Client: My target is a bacteriocin immunity protein from Lactobacillales: MAKNDKEIDILNDVINLLIQEDLTTDERSILQLAKQRLERHLYFPRIISDLEQSFTPLAMQQKLSKSLSPLYLKITSQEFKNKYQGFGYGLGMNFGGGGGNF

My starting nanobody, numbered sequentially along its chain, is: QVQLQESGGGLVQAGGSLRLSCAASGTIDNIVFTGWYRQAPGKEREFVAAILPSGSTKYADSVKGRFTISRDNAKNTVYLQMNSLKPEDTAVYYCAVTGREDEPYHLESYWGQGTQVTVSS

Folding the sequences together gives this model.
Amino acid sequence: MAKNDKEIDILNDVINLLIQEDLTTDERSILQLAKQRLERHLYFPRIISDLEQSFTPLAMQQKLSKSLSPLYLKITSQEFKNKYQGFGYGLGMNFGGGGGNF
Amino acid sequence: QVQLQESGGGLVQAGGSLRLSCAASGTIDNIVFTGWYRQAPGKEREFVAAILPSGSTKYADSVKGRFTISRDNAKNTVYLQMNSLKPEDTAVYYCAVTGREDEPYHLESYWGQGTQVTVSS
């Protein structure tokens, strides 16, 4: 239900990004792999973790394309991670975290 | 509005050590990562190290094994311990916080004014 809706939401985000012309070759490859895995209904928390791991170095180097910024922020938000990643996928457990620290 | 102040720069002999500090004041919401960058004369600013809210760290290849980023949440301060310094490490070092901004929804980076590190041979 809500999980399936979010998976469709992320797939739509990826598809919309892939039709844009401002992505780098590396960014496009990362998104193409994610698209394939989403379409094959592979394990969603792993797909998201791999996207985060691939985009984080680009963001840290100040080289992430602006078009990708909203997707990156969505998948790295504490709210999203608590609900759709890791051990908690499907369980909804919220472990208190001080995410606003410096 | 977040304000960042770097300190701890200076002149040091090759092989020496320095510890940089980055103190934050103001409101910092939705931090994605905090990092150190450097810019040598005539060169572009380059990534040095970053720390995520989780405590995970990342380093540029040129500083791995020599530099360590750390955080003291009680003091709202991030540190860069620089060991085995080389003349090539000479640069102005900048602290930056990268976070989420709403309206428009985007990543935004906030920068300190920089601190000079000079490594003599």

Where does it sit?

Consultant: Every structure and binding outcome here is computed rather than measured. The nanobody covers the target's helical M60 and Y72 region, while its CDR1, framework and V97 surround the target's terminal F102. The best design so far is our template.

Client: Do F to M at position 33, K to R at 58, R to L at 100 and S to L at 109 undermine the template?

Consultant: Yes, predicted binding falls sharply, with no reliable pose. In the template, F33 and K58 lie against the target's M60, R100 meets its L73, and S109 hydrogen-bonds to its Q62. Leucine cannot make that side-chain bond, but no edit is isolated.

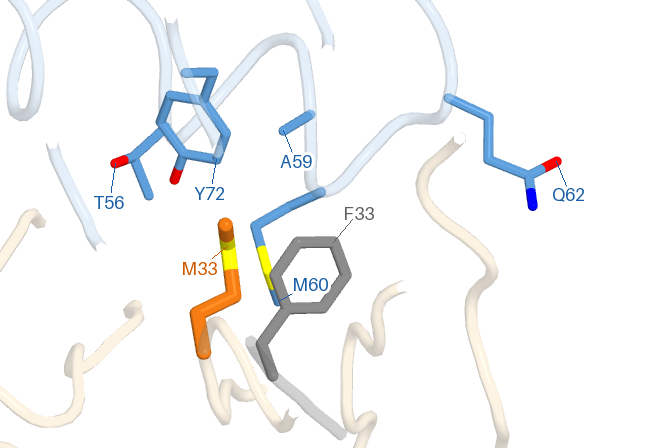
F to M at position 33 near target A59 and M60, with the old side chain gray, the new orange and target residues blue. Throughout, dashed lines are the polar contacts of just the one model drawn; the description keeps to bonds found in a majority of the models.

Client: Assume F to R at position 33, T to R at 34 and S to A at 109. Is binding predicted to drop?

Consultant: Yes, steeply, and no convincing pose remains. CDR1's F33 and T34 touch the target's M60 and F102 respectively, nonpolar partners that probably suit charged arginines poorly. Alanine also removes the hydroxyl that bonds to the target's Q62.

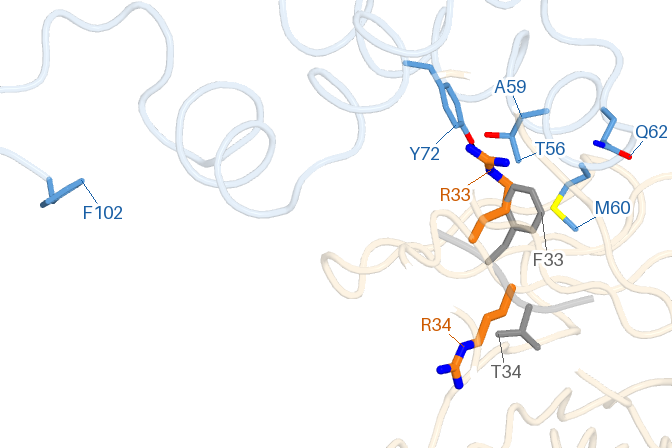
F to R at position 33 and T to R at 34, near target M60 and F102.

Client: Would ordering I to G at position 31, V to T at 32, T to K at 34 and Y to R at 105 give me a better binder?

Consultant: No, a far worse one is predicted, without a dependable pose. I31 and T34 contact the target's F102, V32 its Y72, and Y105 its P70 and L73. Each edit removes nonpolar surface or adds charge, plausibly spoiling that packing.

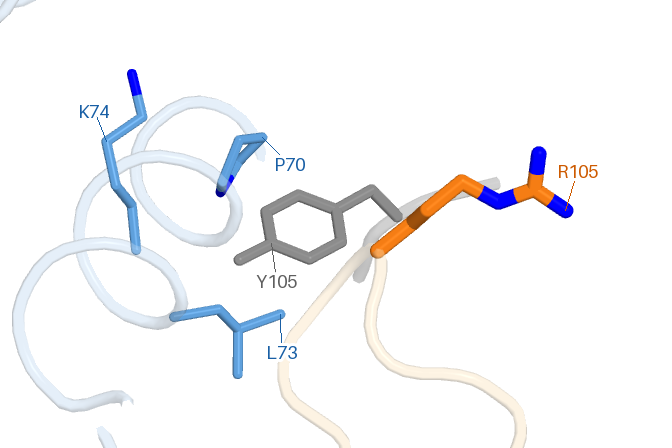
Y to R at position 105, near target P70 and L73.

Client: Do I to V at position 31, R to H at 100 and L to F at 107 undermine the template?

Consultant: Yes, severely, in the prediction, and the placement becomes uncertain. I31 touches the target's F102 and R100 its L73, while CDR3's L107 nestles against its Y72 and L73. A rigid ring may not fit there, though the other edits could contribute.

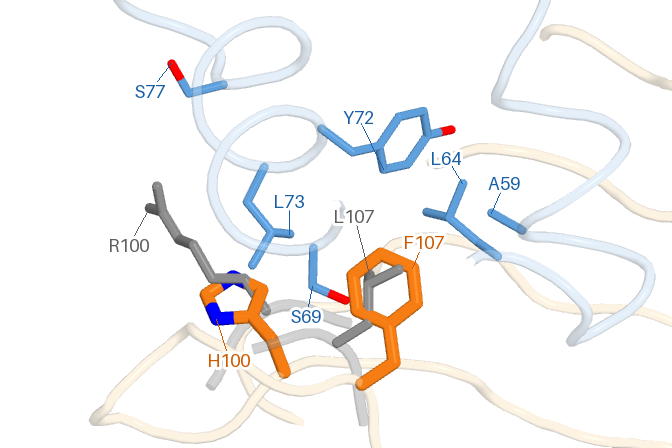
L to F at position 107 and R to H at 100, near target Y72 and L73.

Client: Assume I to V at position 28, I to Y at 31, V to I at 97 and L to E at 107. Does predicted binding drop?

Consultant: Yes, greatly, leaving no trustworthy pose. The first three reshape the pocket holding the target's F102, and glutamate replaces a hydrophobic contact with charge. Either could be disruptive.

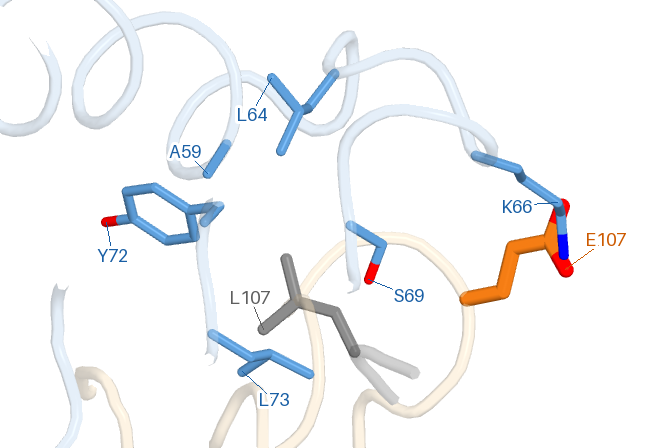
L to E at position 107, overlaid on the template's pose near target Y72 and L73.

Client: Would ordering L to E at position 52 give me a better binder?

Consultant: Yes, a better one is predicted, and it becomes the template. This CDR2 residue touches the target's M60 before and after, while V32 loses the target's Y72. The contacts do not explain the gain.

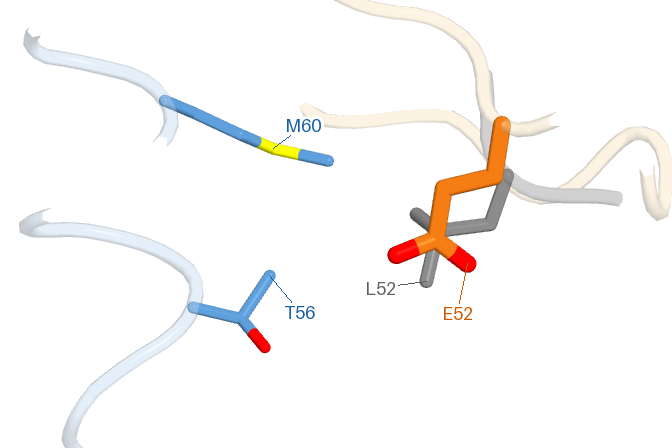
L to E at position 52, near target T56 and M60.

Client: Do F to L at position 33, E to W at 52 and T to L at 98 undermine that template?

Consultant: Yes, predicted binding falls heavily, with no credible pose. The edits remove one ring beside the target's M60, add a bulkier one nearby, and eliminate T98's hydrogen bond to its Q62. Their effects cannot be separated.

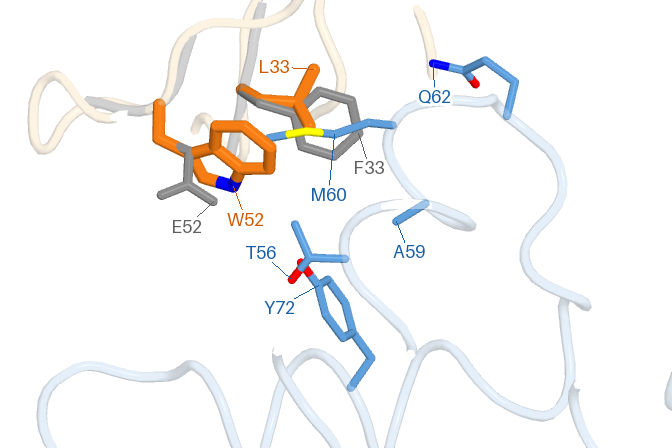
E to W at position 52 and F to L at 33, overlaid on the template's pose near target M60.

Client: Assume F to V at position 33, R to V at 100 and H to S at 106. Is binding predicted to drop?

Consultant: Yes, sharply, and the pose is unresolved. H106 only grazes the target, but the shorter valines may fall short of its A59, M60 and L73, which F33 and R100 reach.

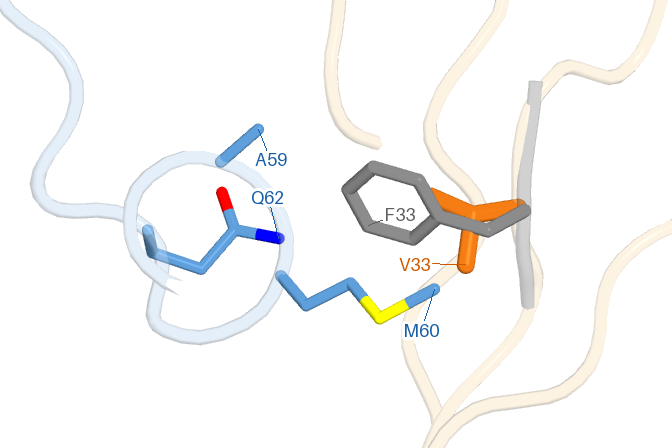
F to V at position 33, overlaid on the template's pose near target A59 and M60.

Client: Would ordering Y to N at position 105 improve my binder?

Consultant: No, a worse binder is predicted. The CDR3 tyrosine rests on the target's P70 and L73, whereas asparagine merely brushes them and S69. Losing that broad ring surface probably accounts for it.

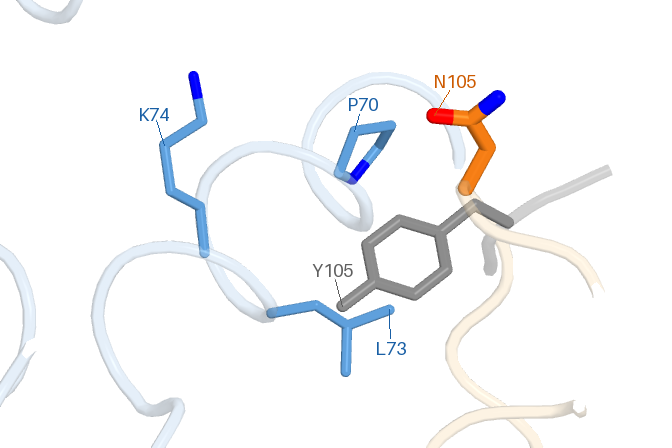
Y to N at position 105, near target P70 and L73.

Client: Do N to Y at position 30, P to R at 53, Y to N at 105 and H to Q at 106 undermine the template?

Consultant: No, they are predicted to build on it, and all carry forward. N30 has no steady contact, but Y30 lies against the target's L73 and S77 and hydrogen-bonds to its T76 and S77. The other new residues touch lightly. The pose shifts, bringing V32 onto the target's Y72 and T76, while Y37's packing and T98's bond to its Q62 disappear. Y30 plausibly offsets the asparagine that hurts alone, but no variant isolates it.

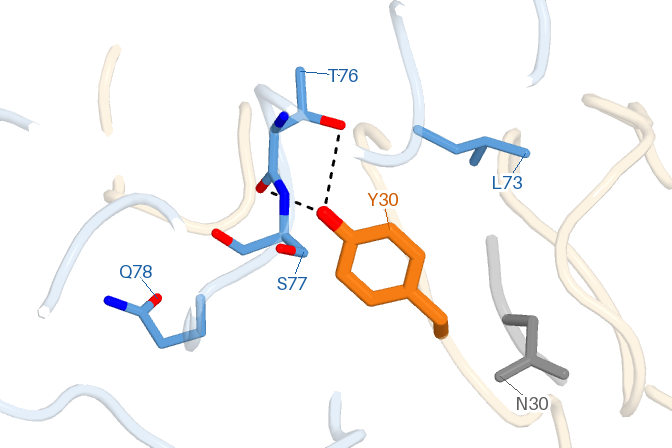
N to Y at position 30, near target L73, T76 and S77.

Client: Assume L to V at position 107. Is binding predicted to drop?

Consultant: Yes, by a lot. The backbone bond to the target's S69 survives, as does contact with its L73, but valine trades packing on its Y72 for S69. Leucine's extra reach seems to matter.

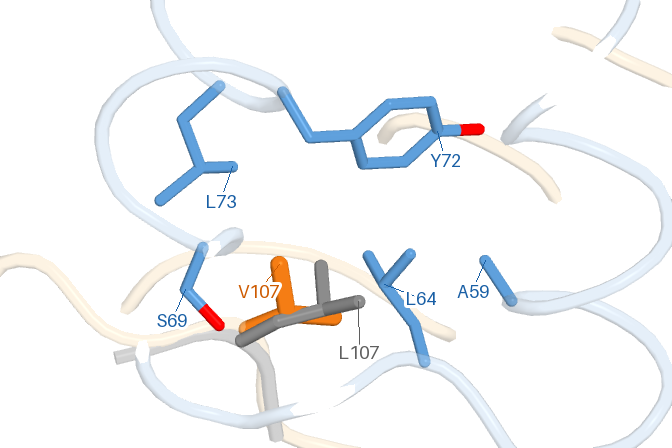
L to V at position 107, near target S69, Y72 and L73.

Client: Would ordering Y to H at position 30, V to I at 97, N to R at 105 and Q to V at 106 give me a better binder?

Consultant: No, it is predicted to be worse. H30 still lies against the target's L73 and S77 but lacks tyrosine's hydrogen bonds, a likely cost. I97 keeps the target's F102, and positions 105 and 106 remain glancing contacts.

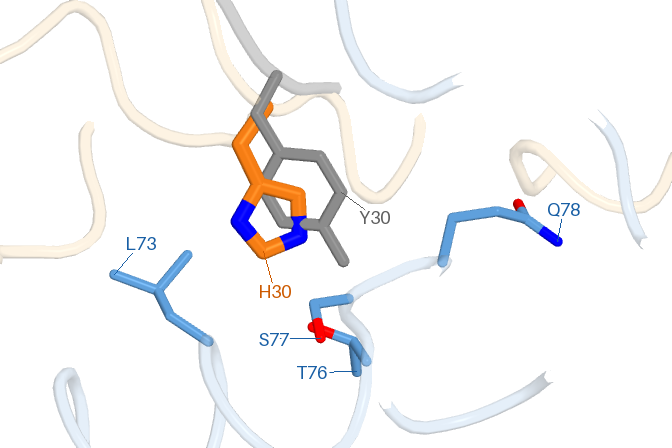
Y to H at position 30, near target L73, T76 and S77.

Client: Do Y to D at position 30, F to W at 33 and T to Q at 98 undermine the template?

Consultant: Yes, the predicted loss is large, with no settled pose. Aspartate lacks Y30's ring and reach, tryptophan may crowd the target's A59 and M60, and glutamine lengthens a residue that only skims its Q62.

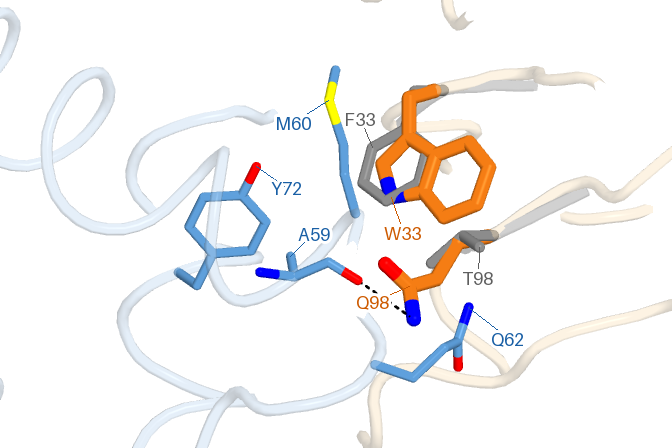
F to W at position 33 and T to Q at 98, near target M60 and Q62.

Client: Assume I to V at position 31. Is binding predicted to drop?

Consultant: No, it is predicted to stay about level, and the template keeps I31. Both branched, nonpolar side chains touch the target's F102, so the extra carbon appears dispensable.

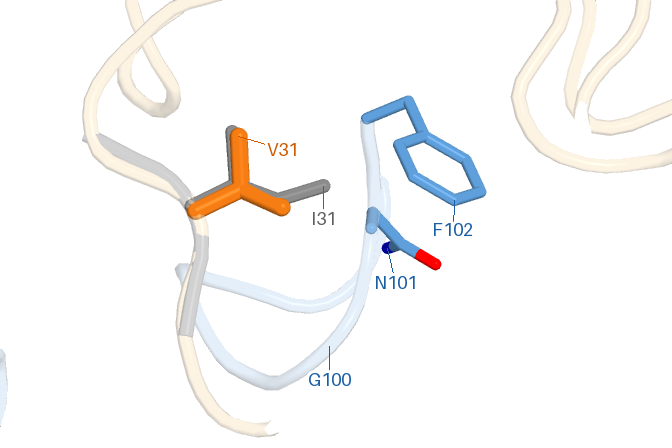
I to V at position 31, near target N101 and F102.

Client: Would ordering Y to M at position 30, F to Y at 33 and T to Y at 98 improve my binder?

Consultant: No, a much worse one is predicted, with no reliable placement. Methionine cannot reproduce Y30's hydroxyl bonding, Y33 brings a polar group toward the target's nonpolar A59 and M60, and Y98 adds bulk near its Q62. Any could contribute.

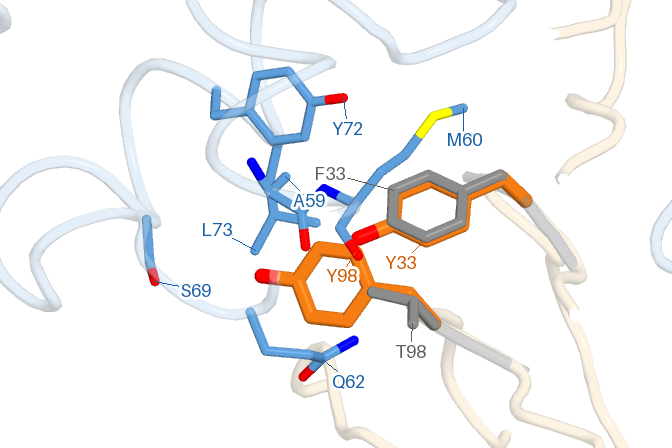
F to Y at position 33 and T to Y at 98, overlaid on the template's pose near target M60 and Q62.

Client: Do T to F at position 98, R to K at 100 and E to T at 108 undermine the template?

Consultant: No, predicted binding improves, and this becomes the template. F98 lies against the target's Q62, which threonine only skims. K100 retains the target's L73, and position 108 still lacks steady contact. Q106 gains hydrogen bonds to the target's K66 and S69, and binder E52 reaches its T56. Meanwhile, Y37 and S109 lose their bonds to its Q62, and L107 leaves its L73. The ring may help, but credit belongs to the combination.

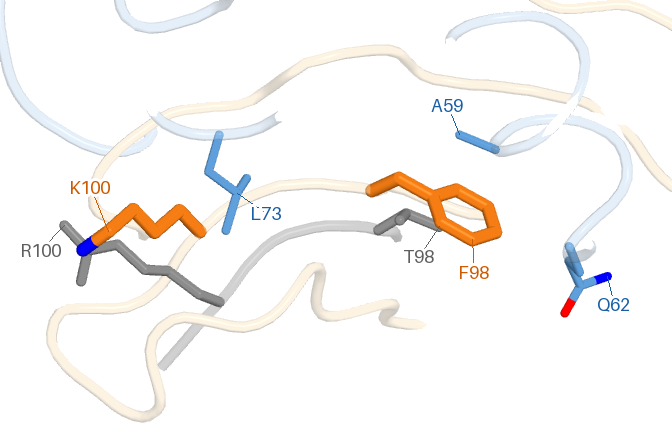
T to F at position 98 and R to K at 100, near target Q62 and L73.

Client: Assume V to F at position 97, K to L at 100 and N to D at 105. Is binding predicted to drop?

Consultant: Yes, markedly. Unlike valine, F97 has no steady contact with the target's F102, perhaps being too large for the pocket. L100 and D105 retain the target's L73 and P70, but the pose shifts, separating Y30 from its L73 and breaking Q106's bond to its K66.

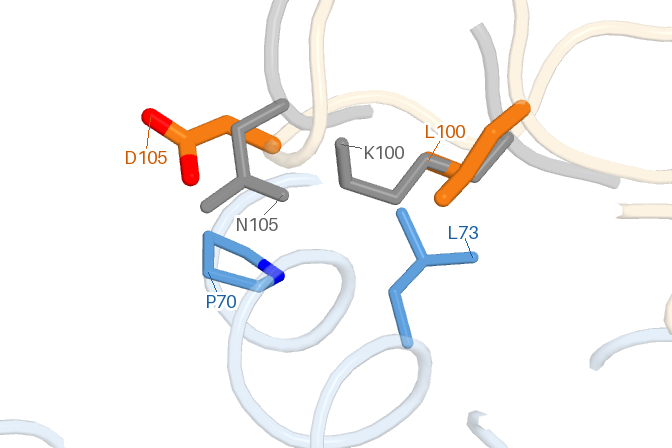
N to D at position 105 and K to L at 100, near target P70 and L73.

Client: Would ordering T to Q at position 34, K to R at 100 and N to D at 105 give me a better binder?

Consultant: No, a worse one is predicted. R100 and D105 preserve their positions' contacts, but Q34 and V97 lose the target's F102, which now meets binder V2 and G26. Q106 also loses the target's K66. The longer glutamine may push F102 out of its pocket.

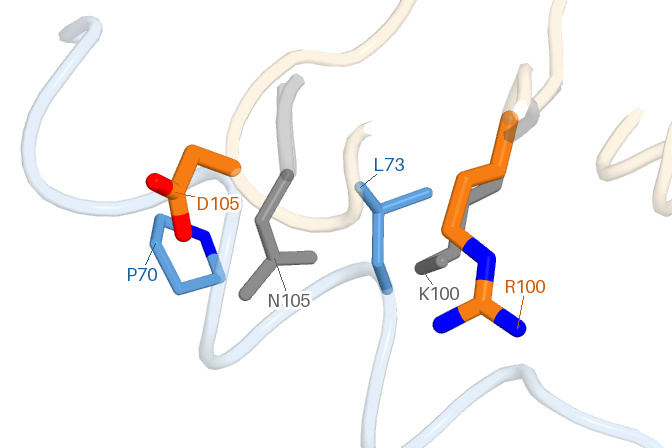
N to D at position 105 and K to R at 100, near target P70 and L73.

Client: Which design is best overall?

Consultant: The template carrying Y30, E52, R53, F98, K100, N105, Q106 and T108. It has a confident modelled interface and is predicted to bind far better than the start: QVQLQESGGGLVQAGGSLRLSCAASGTIDYIVFTGWYRQAPGKEREFVAAIERSGSTKYADSVKGRFTISRDNAKNTVYLQMNSLKPEDTAVYYCAVFGKEDEPNQLTSYWGQGTQVTVSS

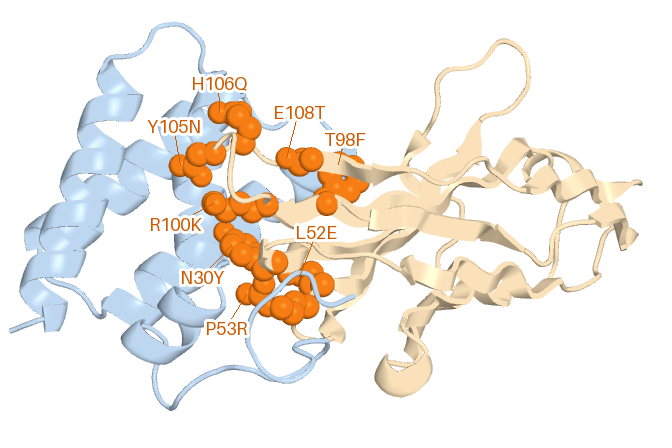
The final complex, with the target pale blue, the binder pale orange and side chains differing from the start as orange spheres.

Client: What does this target want from a binder?

Consultant: The predictions favor a nonpolar pocket for its F102, with compact residues at binder positions 34 and 97 and isoleucine or valine at 31. They favor F33 against its A59 and M60, and leucine at 107 reaching its Y72. Tyrosine at 30 offers packing and hydrogen bonding near its L73, F98 covers its Q62, and Q106 supplies polar bonds to its K66 and S69. Glutamate is favored over leucine at 52, despite lying near the target's own negatively charged E52.

Avoid shortening L107, and be wary of bulk or charge around the target's F102. Every variant replacing F33 or Y30 also fares worse in the predictions, although always alongside other edits.